Q: Which surface of the target does this minibinder cover?

A: It covers a mostly helical patch near the N-terminus of regulatory protein RecX from Zetaproteobacteria, where hydrophobic side chains lie among charged and polar ones. The binder meets it with its first and third helices. Every structure and every verdict on binding here comes from computation, not measurement.

Q: The target sequence, possibly one domain of the protein, is: MRLQALNKEQLAAYSYAVRLLSQREFNTREMRERLAARDYDEAIVDVVIRQLKSDNYLSEQRYAEAFLRSRMKRGEAPWLAAQKARQKGAESSALQAALAELSEDYDDEQACRELLDQRDPGGIRFEEERVWQRQARFLRNKGHNSATILRVLKQR

The 63-residue starting binder is: GSEKLRHFLRELPSLLPQAGKPPNPEFDRLFRQAQRLVANGEAGGAELERTMDAIEELILSDS

Structure prediction before any mutation:
Amino acid sequence: MRLQALNKEQLAAYSYAVRLLSQREFNTREMRERLAARDYDEAIVDVVIRQLKSDNYLSEQRYAEAFLRSRMKRGEAPWLAAQKARQKGAESSALQAALAELSEDYDDEQACRELLDQRDPGGIRFEEERVWQRQARFLRNKGHNSATILRVLKQR
Amino acid sequence: GSEKLRHFLRELPSLLPQAGKPPNPEFDRLFRQAQRLVANGEAGGAELERTMDAIEELILSDS
């Protein structure tokens, strides 16, 4: 109905793209790379990308939201997750909107506490400096700031 | 999820340049197989991938 009269090459590329999108969300750059890797020429890819967006199969907004949610669920701070999404090709305005929404009620300190509880369920006191430094490095690698990390570690 | 592929498969017969041409039994078989696999929750499986590859090959080979 909304699908225009695609030629056979465009329809084959479109079919492949829908198969990919049925598994997860994609940003435009990633979809273009996948279609190019199947040797569809750039003119075909341009038409297919436009049609996928028009038909709402491809959405920069849904990609950004899904990426951020997945990373934050694994404990990454929102700003770090957003930086990684941008490196992966997330569109800037969609990423900014998704970041603003997902950060609104974010509790940085609680996220750090939950991560530490998973790694040290016994709540072992950090008597050995190597253990303390390892946990601090772990939280920093998840993007949490030093002040929050120190508060959470001192409370254990 | 599979809703995107299920919706596409519903529309696909109407997108093919088949007006006035006789039915293609091989396409019909593959098409029904793809629909069955998606309905059974096998949208990410190897059999669906092979089925869709075959459909796409028929699309490209059909003038």

Each candidate is compared with the parent sequence, meaning the best binder so far. What does the mutation E56L, in helix 3, do?

A: Predicted affinity falls sharply. Binder E56 forms salt bridges with target R19 and R38, hydrogen-bonds to target S15 and the Y16 backbone, and packs against both. Leucine's side chain can make none of those polar links, which probably explains why no reliable pose emerges.

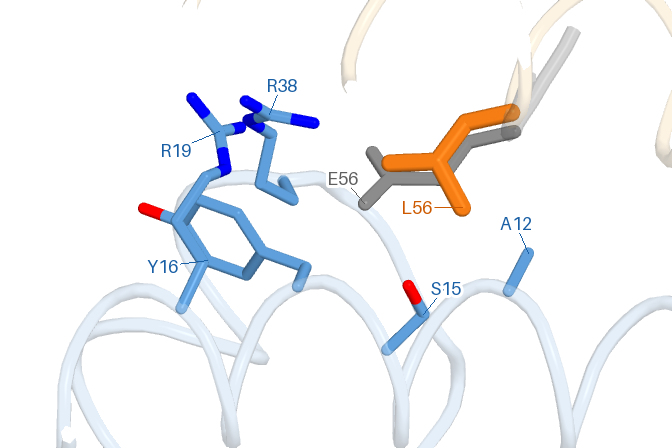
E56L, with the old side chain in gray, the new one in orange, and target A12, S15, Y16, R19 and R38 in blue. Each close-up shows one of several predicted models, with close polar atoms joined by dashes; the text goes by what most predictions agree on, which may be fewer bonds.

Q: What about E56K?

A: It is predicted to destabilize the complex severely, and the binder's placement becomes uncertain. Lysine puts a positive charge where glutamate pairs with two target arginines, so attraction plausibly turns into repulsion.

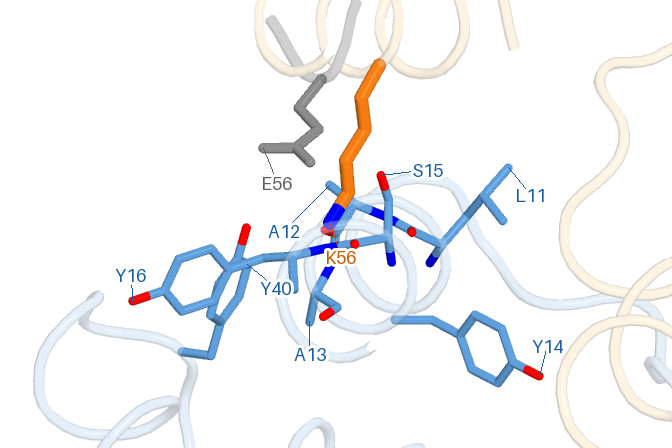
E56K laid onto the parent's pose, with target residues including S15, Y16 and Y40.

Q: How does E11W, in helix 1, fare?

A: Predicted binding is reduced. Binder E11 has no consistent contact with the target, and the tryptophan candidate cannot be placed with confidence, so the contacts do not explain the loss.

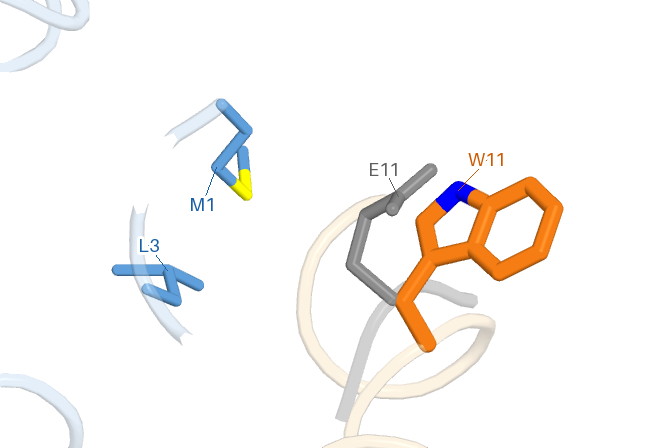
E11W near target M1 and L3.

Q: And F8L, in the same helix?

A: The modelled interaction gets weaker. Binder F8 rests against target L11, Y14, S15 and V18, a largely hydrophobic surface. The new pose is uncertain, but leucine presumably covers that surface less fully than a broad aromatic ring.

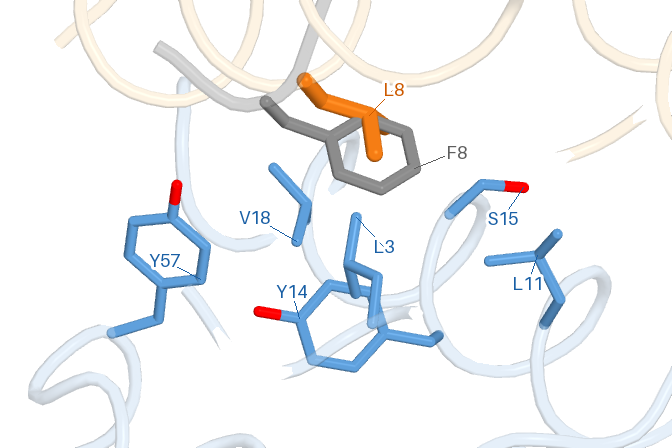
F8L with target residues including L11, Y14, S15 and V18.

Q: What happens with S63D, at the binder's C-terminus?

A: Predicted binding is essentially unchanged, and the parent sequence stays. This loop serine only grazes target K8, and aspartate finds no lasting partner. The chain end may be too mobile to hold a salt bridge.

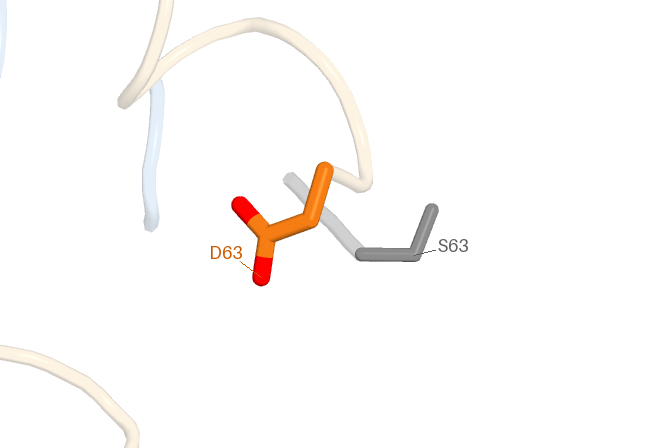
S63D with the parent laid onto the new pose and no target residue close enough to draw.

Q: What does L60F do in helix 3?

A: The modelled interaction gets much weaker. Binder L60 lies against target E9 and A12, while its backbone hydrogen-bonds to target K8. Phenylalanine may be too bulky for this close approach, though there is no dependable pose to confirm a clash.

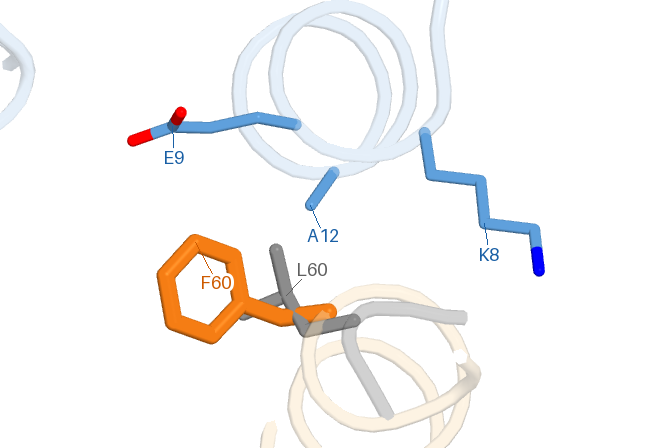
L60F beside target K8, E9 and A12.

Q: Back at binder position 56, how does E56Y compare?

A: Predicted binding is greatly reduced, with no settled pose. Tyrosine can form hydrogen bonds but cannot replace the salt bridges to target R19 and R38. Together with leucine and lysine, it suggests that this site needs a carboxylate.

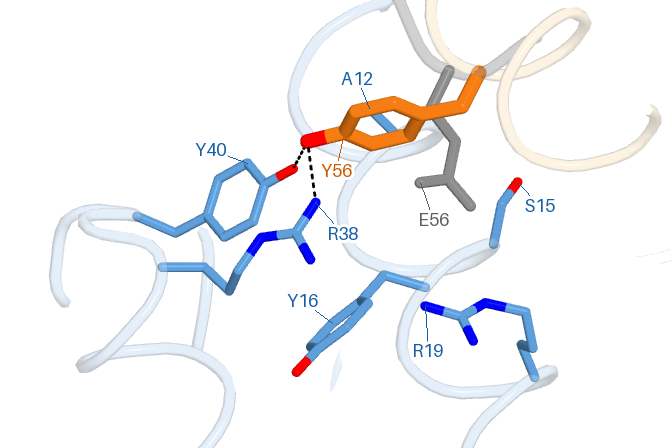
E56Y with target residues including S15, Y16, R19 and R38.

Q: And M52I, one helical turn earlier?

A: Predicted affinity falls steeply. Binder M52 packs against target R19, and flexible methionine is well suited to lying along an arginine side chain. The candidate's pose is unresolved, but the shorter, branched isoleucine may be unable to follow that contour.

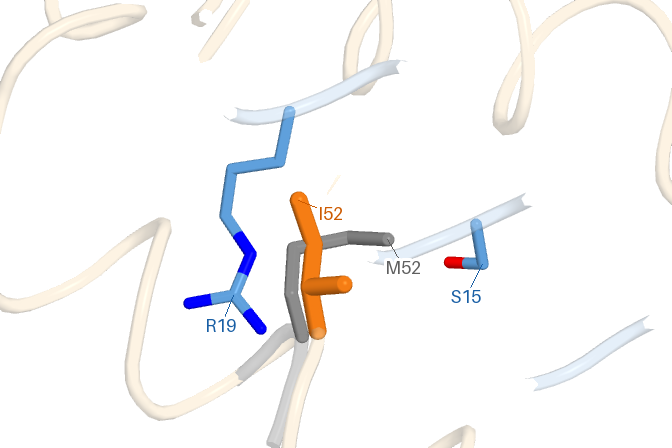
M52I laid onto the parent's pose, beside target S15 and R19.

Q: What comes of L12S, in helix 1?

A: This mutation is predicted to destabilize the complex strongly. Binder L12 makes a hydrophobic contact with target L11, whereas the serine candidate has no trustworthy pose. A small polar side chain probably leaves that target leucine poorly covered.

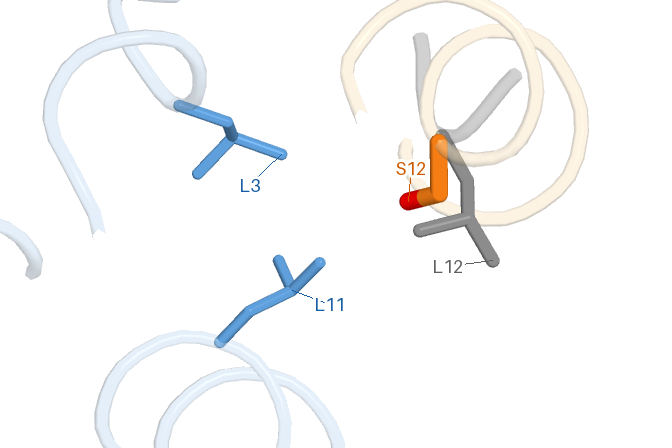
L12S near target L3 and L11.

Q: How about K4S, near the start of that helix?

A: Predicted affinity falls. Binder K4 packs against target L21 and Y57, hydrogen-bonds to their backbones and forms a salt bridge with target E25, while sitting near the like charge of target R62. Serine keeps only the Y57 packing. New contacts, from binder L5 to target S22 and binder F8 to target L3, apparently do not make up for the lost reach.

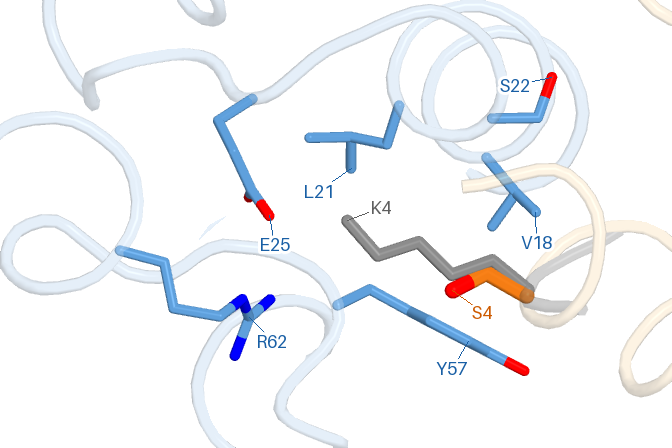
K4S with target residues including L21, E25, Y57 and R62.

Q: What is the effect of M52Q?

A: The modelled interaction gets far weaker, and the binder cannot be positioned reliably. Glutamine is unbranched like methionine, but polar. Since isoleucine also loses, packing against target R19 seems to need both flexibility and nonpolar character.

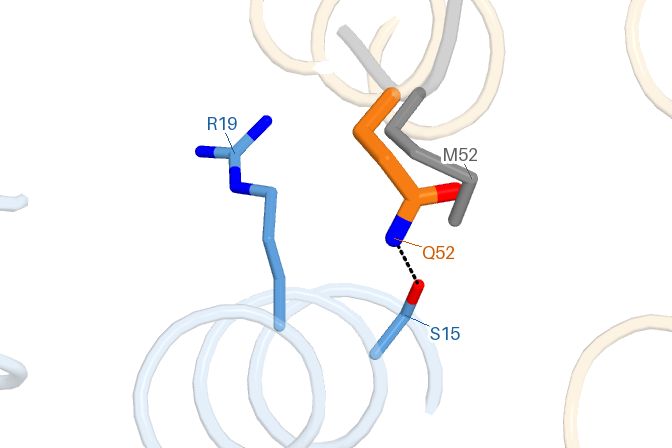
M52Q beside target S15 and R19.

Q: And glutamine in helix 1, as F8Q?

A: Predicted binding is heavily reduced, more than with leucine. No clear pose results, but an amide is probably a poor replacement for the ring against target L11, Y14 and V18.

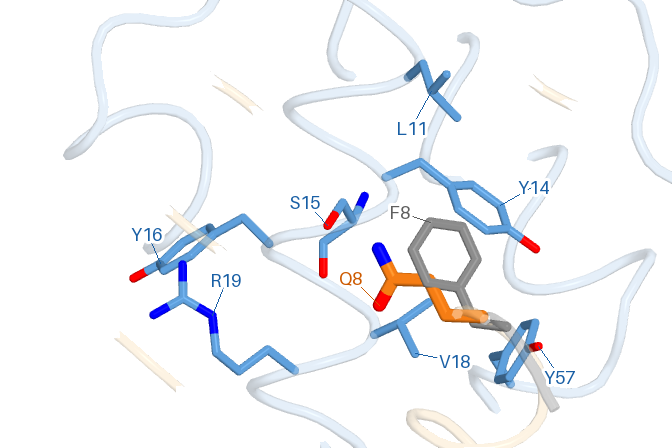
F8Q laid onto the parent's pose, with target residues including L11, Y14, S15 and V18.

Q: What does D53V do in helix 3?

A: There is a large fall in predicted affinity. Binder D53 forms a salt bridge with target R19, which valine cannot make, and the new arrangement is uncertain. The missing charge is a likely cause, and valine's low preference for helices may contribute.

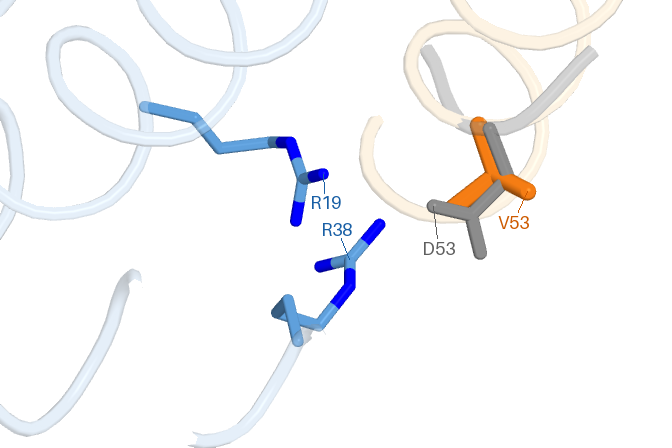
D53V near target R19 and R38.

Q: How does F8A turn out?

A: It is predicted to destabilize the complex greatly, leaving the pose in doubt. A methyl group can hardly span the four target residues that the ring touches. With leucine costing less than glutamine or alanine, hydrophobic bulk appears to matter here.

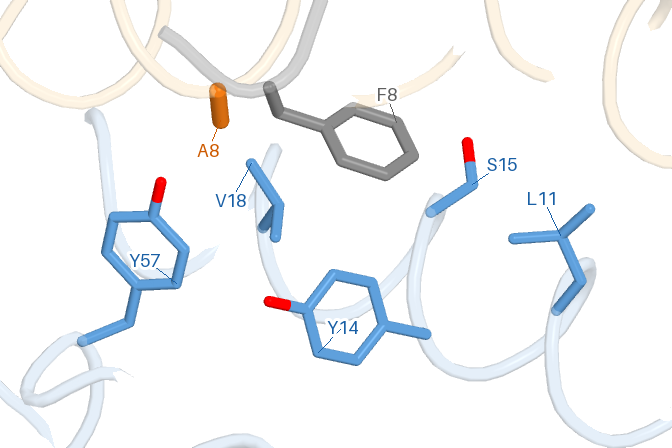
F8A with target L11, Y14, S15, V18 and Y57.

Q: The parent sequence is still the starting binder. What does K4F do to it?

A: Predicted binding is improved, and this candidate becomes the parent sequence. Binder F4 keeps the packing against target L21 and Y57, gives up lysine's hydrogen bonds and salt bridge, and removes the positive charge near target R62. Elsewhere, binder L15 gains contact with target Q4, and target K8 gains a salt bridge to binder D62 while losing its hydrogen bond to the binder L60 backbone. Serine also removes the charge yet loses, so the ring's packing probably matters.

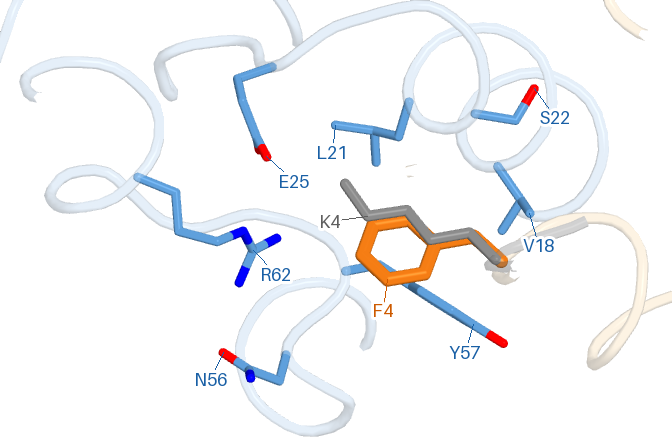
K4F with target residues including L21, S22, E25, Y57 and R62.

Q: With K4F carried forward, what about E49Y in helix 3?

A: Predicted affinity stays about level, so the mutation is not kept. Binder E49 only brushes target R19. Tyrosine packs against that arginine, but the added contact brings no evident benefit.

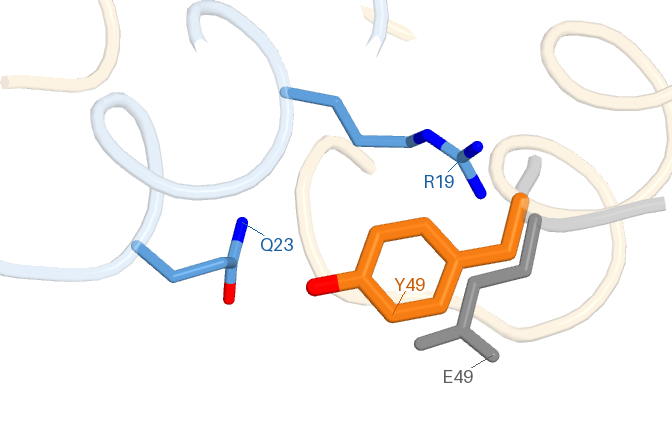
E49Y beside target R19 and Q23.

Q: And E49Q?

A: It is predicted to stabilize the complex, making K4F+E49Q the parent sequence. Binder Q49 both packs against target R19 and hydrogen-bonds to it. Binder F4 also gains contact with target S22, and the binder L60 backbone regains its bond to target K8, while binder L15 leaves target Q4. Tyrosine offers packing alone, so the hydrogen bond to R19 may make the difference.

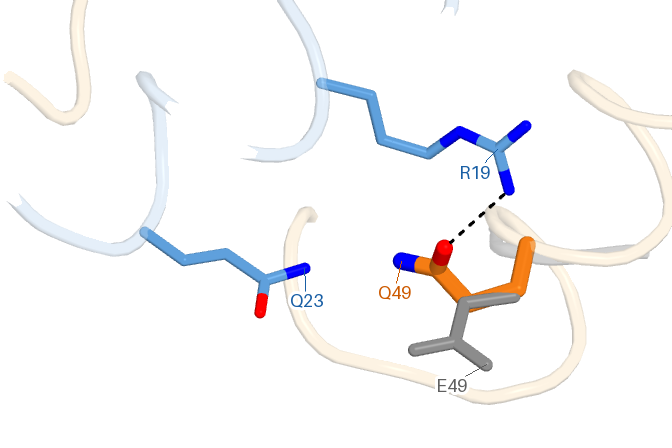
E49Q beside target R19 and Q23.

Q: What does E11R do on that background?

A: The modelled interaction is about as strong as before, and the parent sequence stands. Where glutamate has no steady partner, arginine hydrogen-bonds to the backbone of target M1, but binder F4 loses contact with target S22. These changes may cancel, or a bond to the chain end may be worth little.

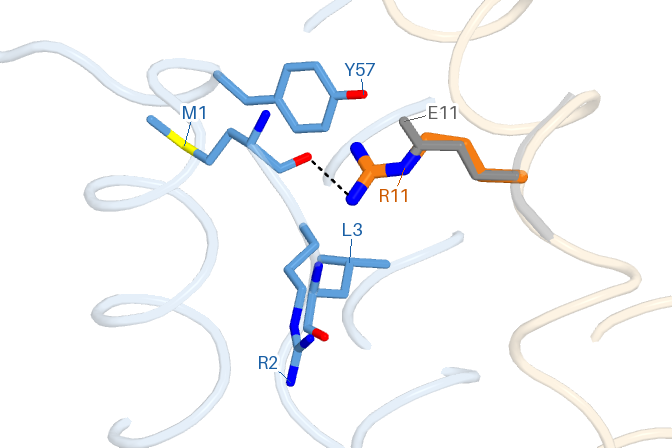
E11R with target M1, R2, L3 and Y57.

Q: Which design is best overall?

A: K4F+E49Q, whose predicted binding is greatly improved over the start and whose interface is modelled with confidence. Its sequence is: GSEFLRHFLRELPSLLPQAGKPPNPEFDRLFRQAQRLVANGEAGGAELQRTMDAIEELILSDS

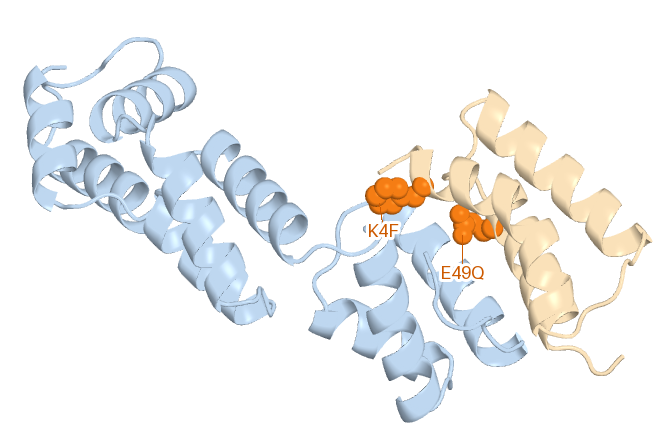
The whole final complex, with the target in pale blue, the binder in pale orange and the K4F+E49Q side chains as orange spheres.

Q: So what does this target want from a binder?

A: On binder helix 1, the predictions favor large hydrophobic side chains: F4 against target L21, S22 and Y57, F8 across target L11, Y14, S15 and V18, and L12 on target L11.

On binder helix 3, they favor surrounding target R19 with acidic D53 and E56, flexible, nonpolar M52 and hydrogen-bonding Q49. In the final design, both acids also pair with target R38. Further along, binder L60 suits target E9 and A12, while binder I59 and D62 contact target K8, though neither of those two is tested by mutation.

The predictions argue against replacing the acids at binder positions 53 and 56, putting small side chains at 4, 8 or 12, a polar one at 8, a branched or polar one at 52, or a bulky aromatic at 11 or 60. Changing the charge at peripheral binder positions 11 and 63 brings no predicted gain.